Target, RNA 2',3'-cyclic phosphodiesterase: MSKRLFVSIDLDGLAEAIAAVQDRFEGASGLNVVDPEQAHVTLKFLGDTDPDRLPELTDELTVAVEESGVAPFEARFGGLGAFPSEEYITVVWVGVREGGAAMIDLHDAIEDRTVAMGFDPADHDFTPHVTVARMDHAGGKEQVQTVLREADPSVGPLDVTDVRLTESVLTDEGPEYSTLESFEL

Starting nanobody, numbered sequentially along the chain: EVQLVESGGGLVKPGGSLRLSCAASGFTFSDYIMAWFRQAPGKEREFVSAIFRGGSTYYADSVKGRFTISRDNAKNSLYLQMNSLRAEDTAVYYCAREKSPDGYHDLDEPHYWGQGTLVTVSS

In silico complex, binder last:
Amino acid sequence: MSKRLFVSIDLDGLAEAIAAVQDRFEGASGLNVVDPEQAHVTLKFLGDTDPDRLPELTDELTVAVEESGVAPFEARFGGLGAFPSEEYITVVWVGVREGGAAMIDLHDAIEDRTVAMGFDPADHDFTPHVTVARMDHAGGKEQVQTVLREADPSVGPLDVTDVRLTESVLTDEGPEYSTLESFEL
Amino acid sequence: EVQLVESGGGLVKPGGSLRLSCAASGFTFSDYIMAWFRQAPGKEREFVSAIFRGGSTYYADSVKGRFTISRDNAKNSLYLQMNSLRAEDTAVYYCAREKSPDGYHDLDEPHYWGQGTLVTVSS
């Protein structure tokens, strides 16, 4: 069976801070918060992947992380945004205030190697962010828009020392993530 | 292969109406949020309207009350009814597919675009 995979920086130890951000949206119809223990920055979405490819993928990710030249770094997160826009909200996120350049370097190295393996190229410029909620329908959009405009939360610091290959399994209660492999910086 | 093919554009006088269509193929249409964007010459592409899987909708303020988005999942088609057209509505209109909202965590921008259909509002 295929595995749904992505490459991430996990926000270890910041779940309470993420939950506090999510509380600002309490009562917004159609907005579903993500599990704050699962908060992360996605560096590359790989999608459905044949498990037989995992050894090759692991080897390529090891090289990509080394080639990026990124050493362990501190990240800080803050501000709120939405994709694709404040007028049209499908995802609500916290931004990256510090460490974004390192995340971009990691993304670029991973992108180059995974695309060379045949994974789909990214459709858009990479914007480091932490998804905190998703909209299932537009019922609460005005409340979400108000919070986006008025709040300016801070989350962190985070000591980023590794990058992870993560599996996503969709359950009745939402996605559940597990780490398949870690790659030290 | 994902394909989105827009049609229904043309020249129309101010106050007139047009109905845009987008024929979709290569994916399970009913699973996705679908949207319209537009791009006027020399400007960035801007959001017009979106419709979620369950039928709820978003509209840009500039088109609210004049434009109506709809979808027909049986025909894999997205529509935009444009009424009371103004010169400022002149643009290339693009059909767009969002990523599925159903547990994919990297939903950030519309994933696929059509080639566009030109709407010109002129007297």

All structures and effects on binding were predicted computationally, not measured.

## Candidate 1: S56R, D106T

The first candidate combined S56R in the binder's CDR2 with D106T in CDR3. The starting design could not be placed reliably on the target, so neither original residue had assignable contacts. The pair was predicted to be harmful. Its placement was also uncertain, leaving no structural explanation, and the starting design remained the incumbent.

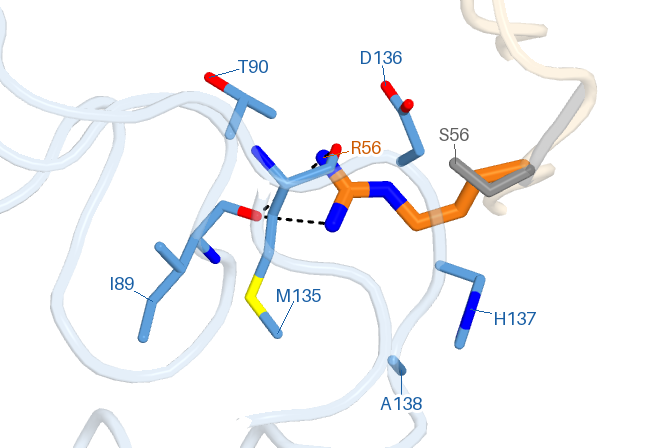
S56R near target I89, M135 and H137, with the old side chain overlaid in gray, the new one in orange and target residues in blue. These views use one predicted model apiece and draw its polar contacts as dashes; some don't hold up in repeat predictions, and the text doesn't count them.

## Candidate 2: E98F, H105Y

E98F and H105Y put large aromatic rings at two CDR3 positions whose partners on the target were unknown. These substitutions were computed to be unfavorable and were dropped. No dependable binding mode emerged to show why.

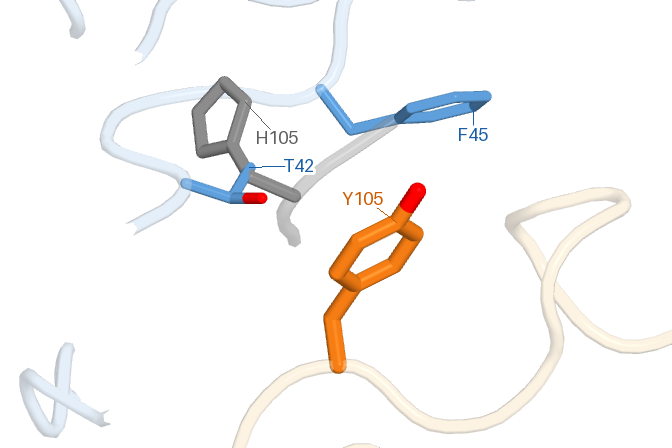
H105Y beside target T42 and F45, with the old binder overlaid on the new pose.

## Candidate 3: Y104W, H111K

Also in CDR3, Y104W enlarged an aromatic side chain and H111K introduced a positive charge, again with no earlier contacts to go on. The modelled interface improved, and this candidate became the incumbent. W104 rested against target F6, H40, F45, P175 and Y177, while K111 made a backbone hydrogen bond to target D123. The broad indole plausibly suited this ring-rich patch, although neither substitution was tested alone.

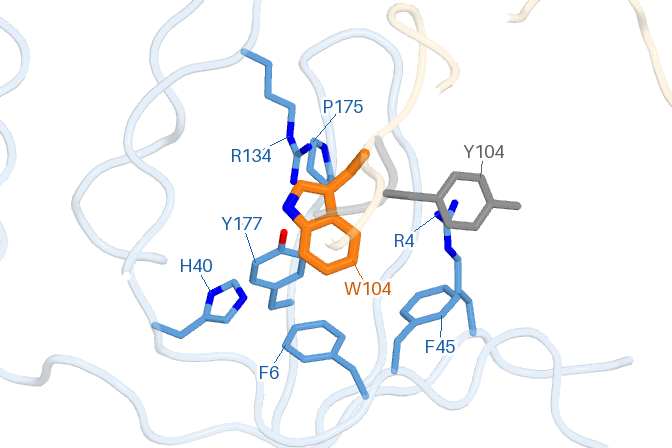
Y104W among target F6, H40, F45, P175 and Y177.

## Candidate 4: G54D, K111H

G54D altered a CDR2 glycine with no consistent target contact, and K111H reverted the lysine whose backbone bonded to target D123. The combination was predicted to be harmless but brought no gain, so the incumbent stayed. D54 lay against target H137, and H111 had no lasting partner. Lysine at 111 may have mattered little in this background, or the new contact may have offset its loss.

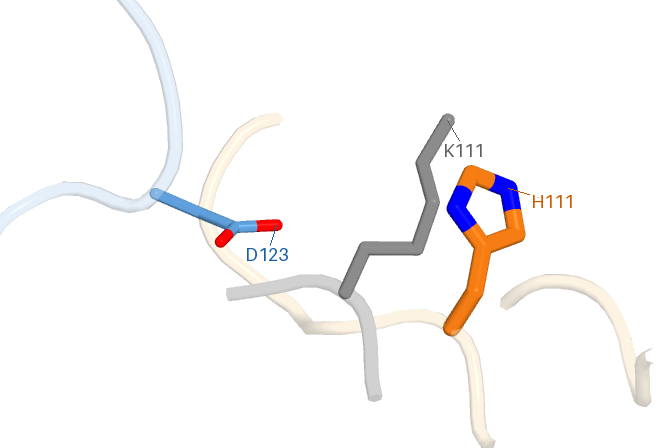
K111H next to target D123.

## Candidate 5: H105W, D108Q

H105W replaced a CDR3 histidine that packed against and hydrogen-bonded to target R4, with a backbone bond to R134. D108Q neutralized an aspartate that only grazed target T42, L43, H124 and F126. The modelled interface deteriorated sharply, and the binder could no longer be placed reliably. Tryptophan may have been too bulky for the histidine's polar niche, but D108Q could also have contributed.

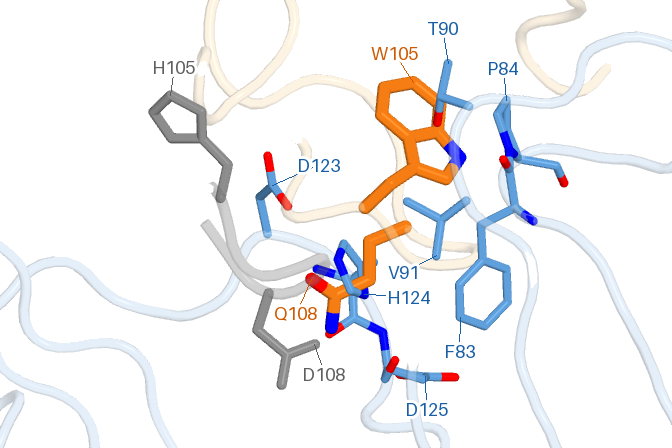
H105W and D108Q superimposed on the earlier pose, near target F83, P84, D123 and H124.

## Candidate 6: T57E, D108Y

T57E changed a CDR2 residue that brushed target A138, and D108Y changed the CDR3 aspartate lying loosely by target T42, L43, H124 and F126. The result was computed to be unfavorable. E57 still only brushed A138, Y108 just reached target F83, and binder I33 lost its packing against target T90. The larger side chains apparently gained nothing to make up for that loss.

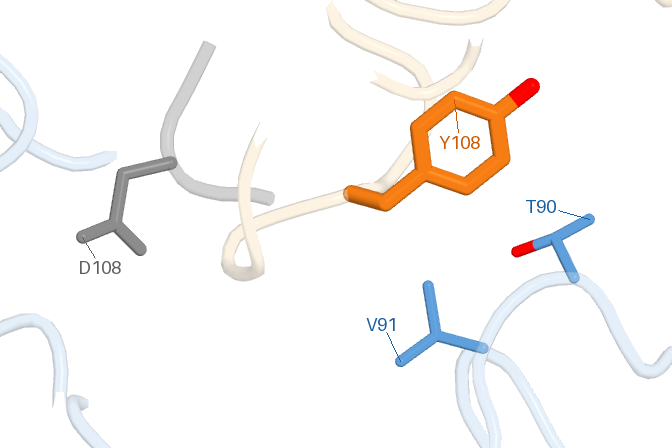
D108Y with target T90 and V91, the old binder overlaid on the new pose.

## Candidate 7: A35F, E98M

A35F in CDR1 and E98M in CDR3 both concerned target Y88, which the alanine touched lightly and the glutamate packed against. Together they were predicted to be very harmful. No trustworthy pose remained. A phenyl ring in an alanine's space may have crowded the surface receiving Y88, and methionine would have removed a polar group there.

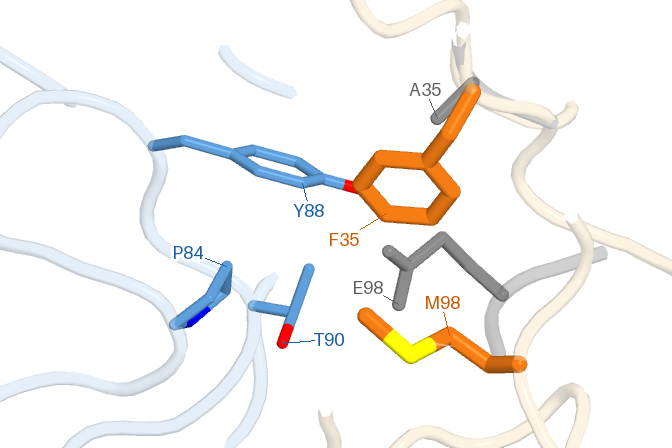
E98M and A35F superimposed on the earlier pose, near target P84, Y88 and T90.

## Candidate 8: F52H, G103W

F52H exchanged the CDR2 ring that lay against target M135, D136 and H137, while G103W replaced a CDR3 glycine with no regular partner. This candidate was computed to be strongly unfavorable, and its position on the target became uncertain. Possible causes were poorer packing by the more polar histidine and lost backbone freedom next to binder W104.

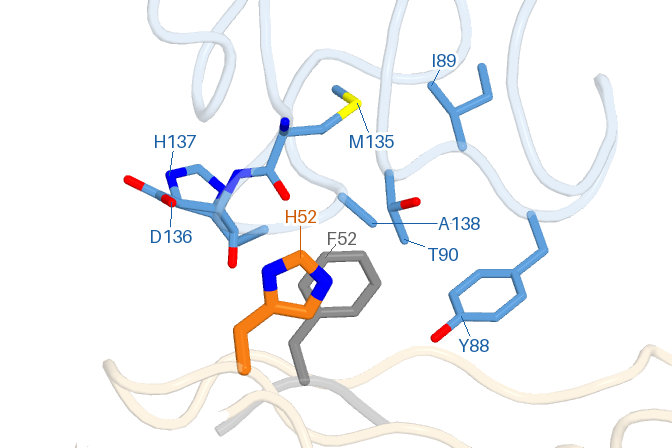
F52H with target Y88, M135, D136 and H137.

## Candidate 9: F52G, W104F

F52G removed the ring that met target M135, D136 and H137. W104F shrank the one that met target F6, H40, F45, P175 and Y177. The modelled interface deteriorated severely, with no credible binding mode left. Reducing aromatic surface in CDR2 and CDR3 at once probably weakened two anchoring points, though their shares could not be separated.

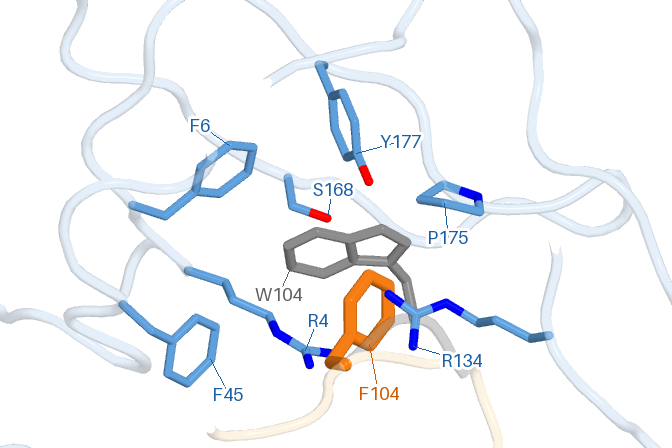
W104F superimposed on the earlier pose, among target F6, F45, P175 and Y177.

## Candidate 10: Y58F, L107Y

Y58F took the hydroxyl off a CDR2 tyrosine that contacted target E87, Y88, I89, A138 and K141 and hydrogen-bonded to the I89 backbone. L107Y replaced a CDR3 leucine that lay against target F83 and made a backbone bond to H124. The pair was predicted to be very helpful, and both substitutions were carried forward.

The binder shifted on the target. F58 retained Y88, I89, A138 and K141, and Y107 settled against target P84. Binder E98 gained a hydrogen bond to target Y88, and framework D61 gained a backbone bond to target E87, despite bringing like charges together. Binder I33, F52 and E109 lost their packing with target T90, M135 and F45, respectively. The benefit may have come from this overall reseating, which either substitution could have driven.

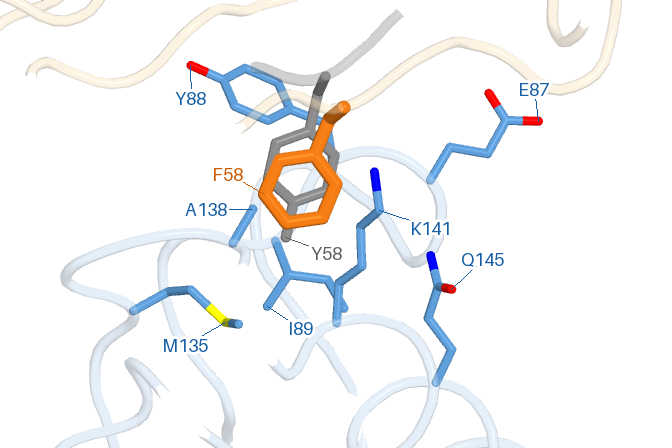
Y58F among target E87, Y88, I89, A138 and K141.

## Candidate 11: Y107V, E109K

In CDR3, Y107V shortened the residue resting on target P84, and E109K reversed the charge of one with no persistent contact. The substitutions were computed to be unfavorable, so candidate 10 remained the incumbent. V107 no longer engaged the target consistently, and K109 only skimmed target H124. Loss of the ring's packing against proline was a likely cost.

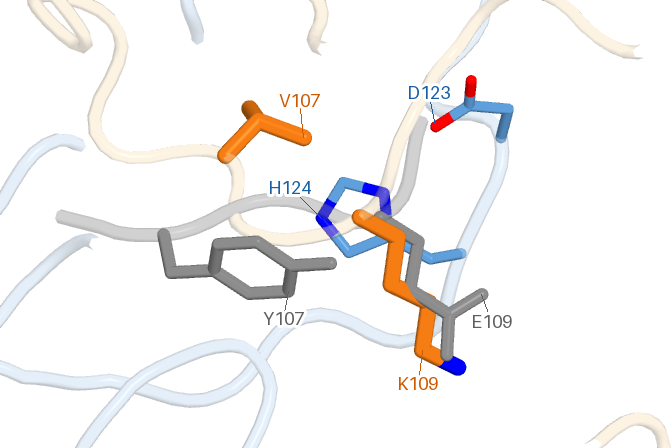
Y107V and E109K near target D123 and H124, with the old binder overlaid on the new pose.

## Candidate 12: D102W, W104F

D102W enlarged a CDR3 residue at the edge of target R4, while W104F replaced the indole now lying against target R4, F6, F45, G47 and S168. The modelled interface deteriorated. W102 scarcely reached target L170, and F104 kept most of the patch, trading G47 for Y177. Contacts appeared elsewhere, including a salt bridge from binder K99 to target D123, so the contacts did not readily explain the decline. Phenylalanine may have filled the site less completely.

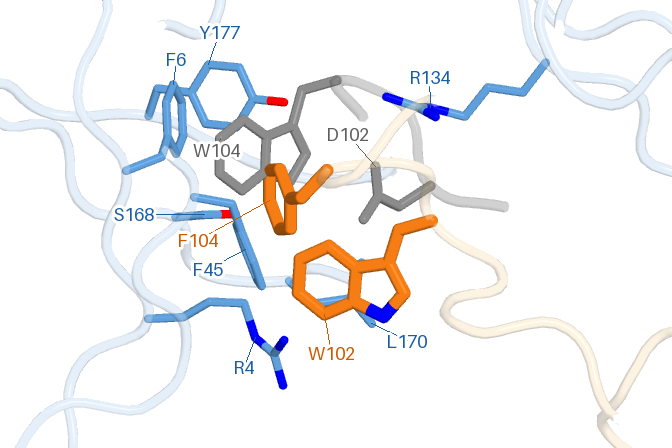
W104F and D102W near target R4, F6, F45 and L170, with the old binder overlaid on the new pose.

## Candidate 13: S56R, D108E

S56R replaced a CDR2 serine that sat against target A138 and hydrogen-bonded to its backbone. D108E lengthened a CDR3 acid already close to target D123. This pairing was predicted to be highly harmful, and the binder's placement became unreliable. Arginine, also present in the unfavorable candidate 1, may not have fitted the serine's space, while glutamate may have increased repulsion from D123.

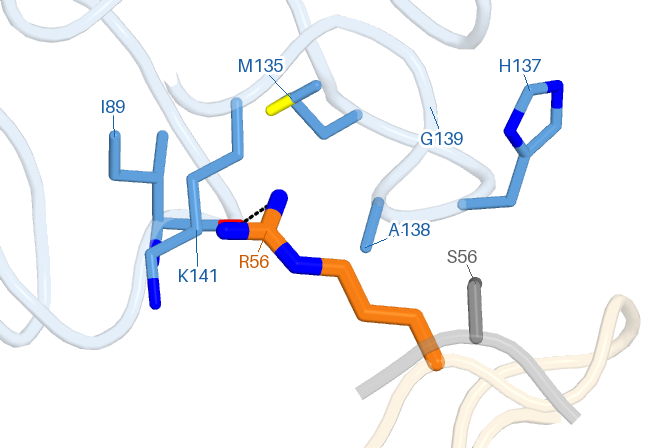
S56R beside target H137, A138, G139 and K141.

## Candidate 14: F58G, Y59H

In CDR2, F58G deleted the ring contacting target Y88, I89, A138 and K141, and Y59H changed a neighbor that grazed target E87. The outcome was computed to be strongly unfavorable. G58 held no stable contact, H59 just reached K141, and the binder moved. Although binder D102 picked up target L170, S56 lost its packing with target A138, T57 its backbone bond to K141, and H105 its packing with target F45. The ring at 58 probably helped position both loops.

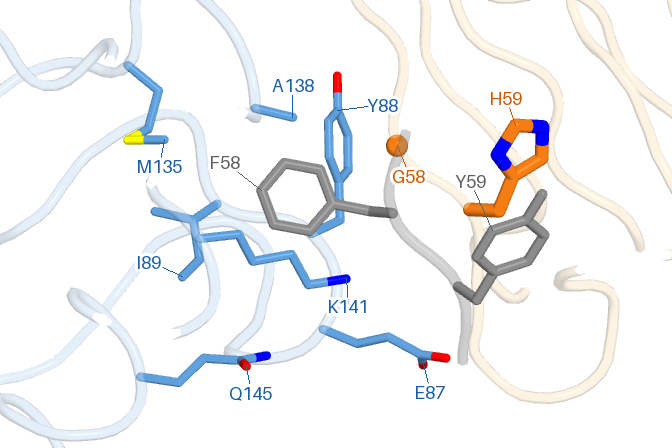
F58G and Y59H with target E87, Y88, I89, A138 and K141.

## Candidate 15: S100T, E109P

S100T and E109P changed two CDR3 residues, neither in sustained contact with the target. They were computed to be favorable, making this candidate the incumbent. T100 still had no regular partner, but P109 packed against target H124, and binder K111 formed a salt bridge with target D123. Proline may have stiffened the loop while removing a negative charge near D123, though an indirect contribution from T100 remained possible.

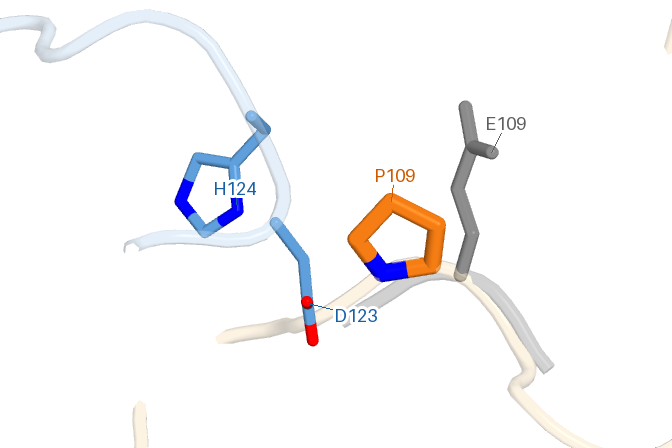
E109P beside target D123 and H124.

## Candidate 16: F58D, W104Y

F58D put an acid in place of the CDR2 ring contacting target Y88, I89, A138 and K141. W104Y replaced the CDR3 indole on target R4, F6, F45 and S168. The modelled interface deteriorated greatly. D58 kept A138 and formed a salt bridge with K141 but left Y88 and I89, while Y104 moved to target R134 and L170. Despite some new contacts elsewhere, binder F52 lost target Y88, R53 its salt bridge to target D136, and S56 its bond to A138. The added charge pair apparently could not replace the aromatic packing.

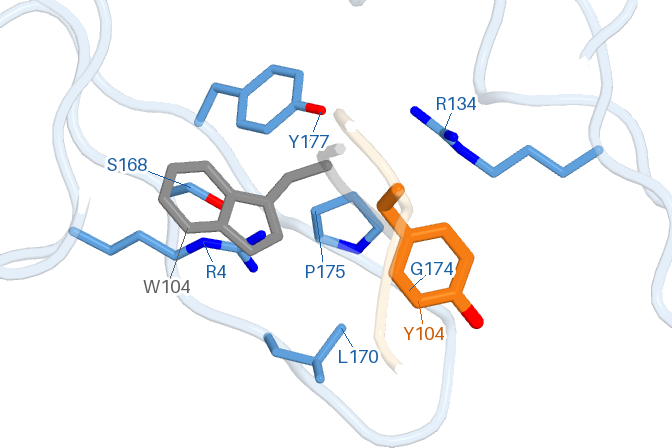
W104Y with target R4, R134, S168 and L170.

## Candidate 17: W104Y, P110G

W104Y again changed the residue on target R4, F6, F45 and S168, this time alongside P110G at a CDR3 position without a consistent partner. The two were predicted to be very harmful. Y104 retained only F45, and G110 found no partner either. Binder Y107 lost target F83 and P84, and framework F47 replaced D61 in packing against target E87. A smaller ring and a more flexible backbone may both have loosened CDR3.

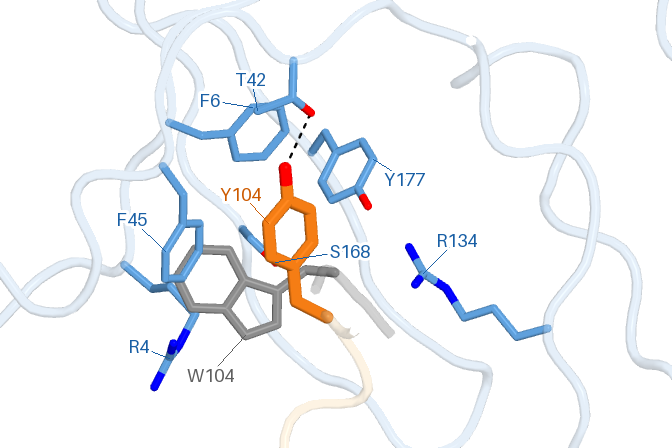
W104Y among target R4, F6, F45 and S168.

## Candidate 18: F58D, K111H

F58D again removed the ring from target Y88, I89, A138 and K141, while K111H replaced the lysine paired with target D123. The candidate was computed to be unfavorable. D58 kept A138 and bridged to K141, and H111 retained packing and a hydrogen bond with D123 instead of a salt bridge. Binder D102 gained a salt bridge to target R4, but F52, R53 and S56 lost the same contacts as in candidate 16. That repetition suggested that F58D disturbed CDR2.

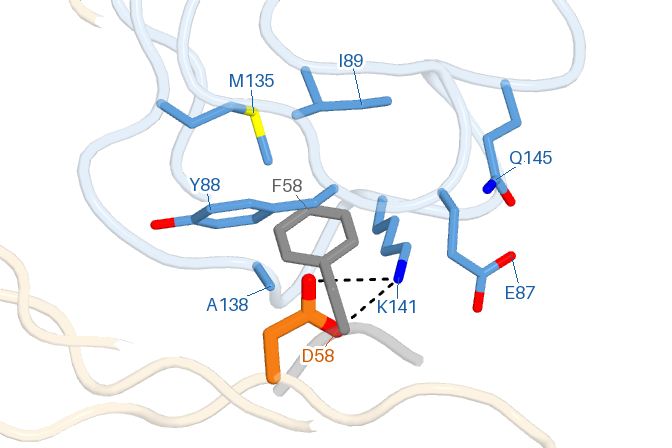
F58D among target Y88, I89, A138 and K141.

## What the predictions favored

Candidate 15 was the best design overall. With Y58F, S100T, Y104W, L107Y, E109P and H111K, it had a confidently modelled interface and was computed to be far more favorable than the start.

Final sequence: EVQLVESGGGLVKPGGSLRLSCAASGFTFSDYIMAWFRQAPGKEREFVSAIFRGGSTFYADSVKGRFTISRDNAKNSLYLQMNSLRAEDTAVYYCAREKTPDGWHDYDPPKYWGQGTLVTVSS

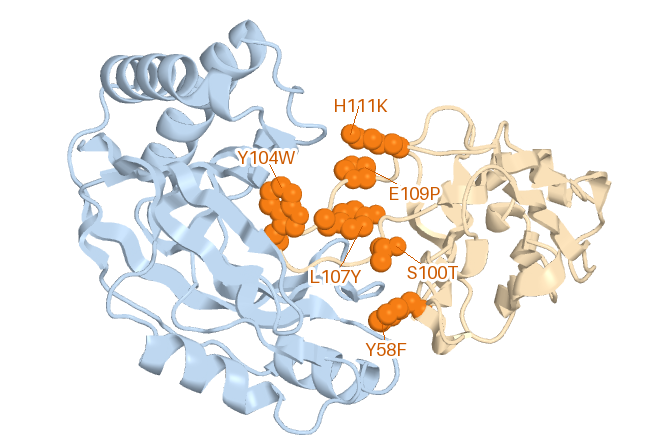
The whole final complex, with the target pale blue, the binder pale orange and side chains that differ from the start as orange spheres.

The predictions favored a binder with two aromatic anchors: tryptophan at 104 against target R4, F6, F45 and S168, and phenylalanine at 58 against target Y88, I89, A138 and K141. Binder F47, A50, F52 and E98 further surrounded target Y88. Nearby, the binder's small S56 bonded to the backbone of target A138, and R53 paired with target D136.

Along CDR3, the preferred design had an aromatic residue at 107 for target F83 and P84, proline at 109 for target H124, and lysine at 111 for target D123. It also kept polar residues at 105 and 106: H105 lay against target F45 with a backbone bond to R134, while D106 hydrogen-bonded to target H129 and T131 and formed a salt bridge with R134.

The predictions disfavored candidates with smaller rings at 104, glycine or aspartate at 58, histidine or glycine at 52, valine at 107, glycine at 110, or added bulk at 35, 56, 103, 105 or 108. Because every candidate carried two substitutions, these preferences for individual positions remained inferences.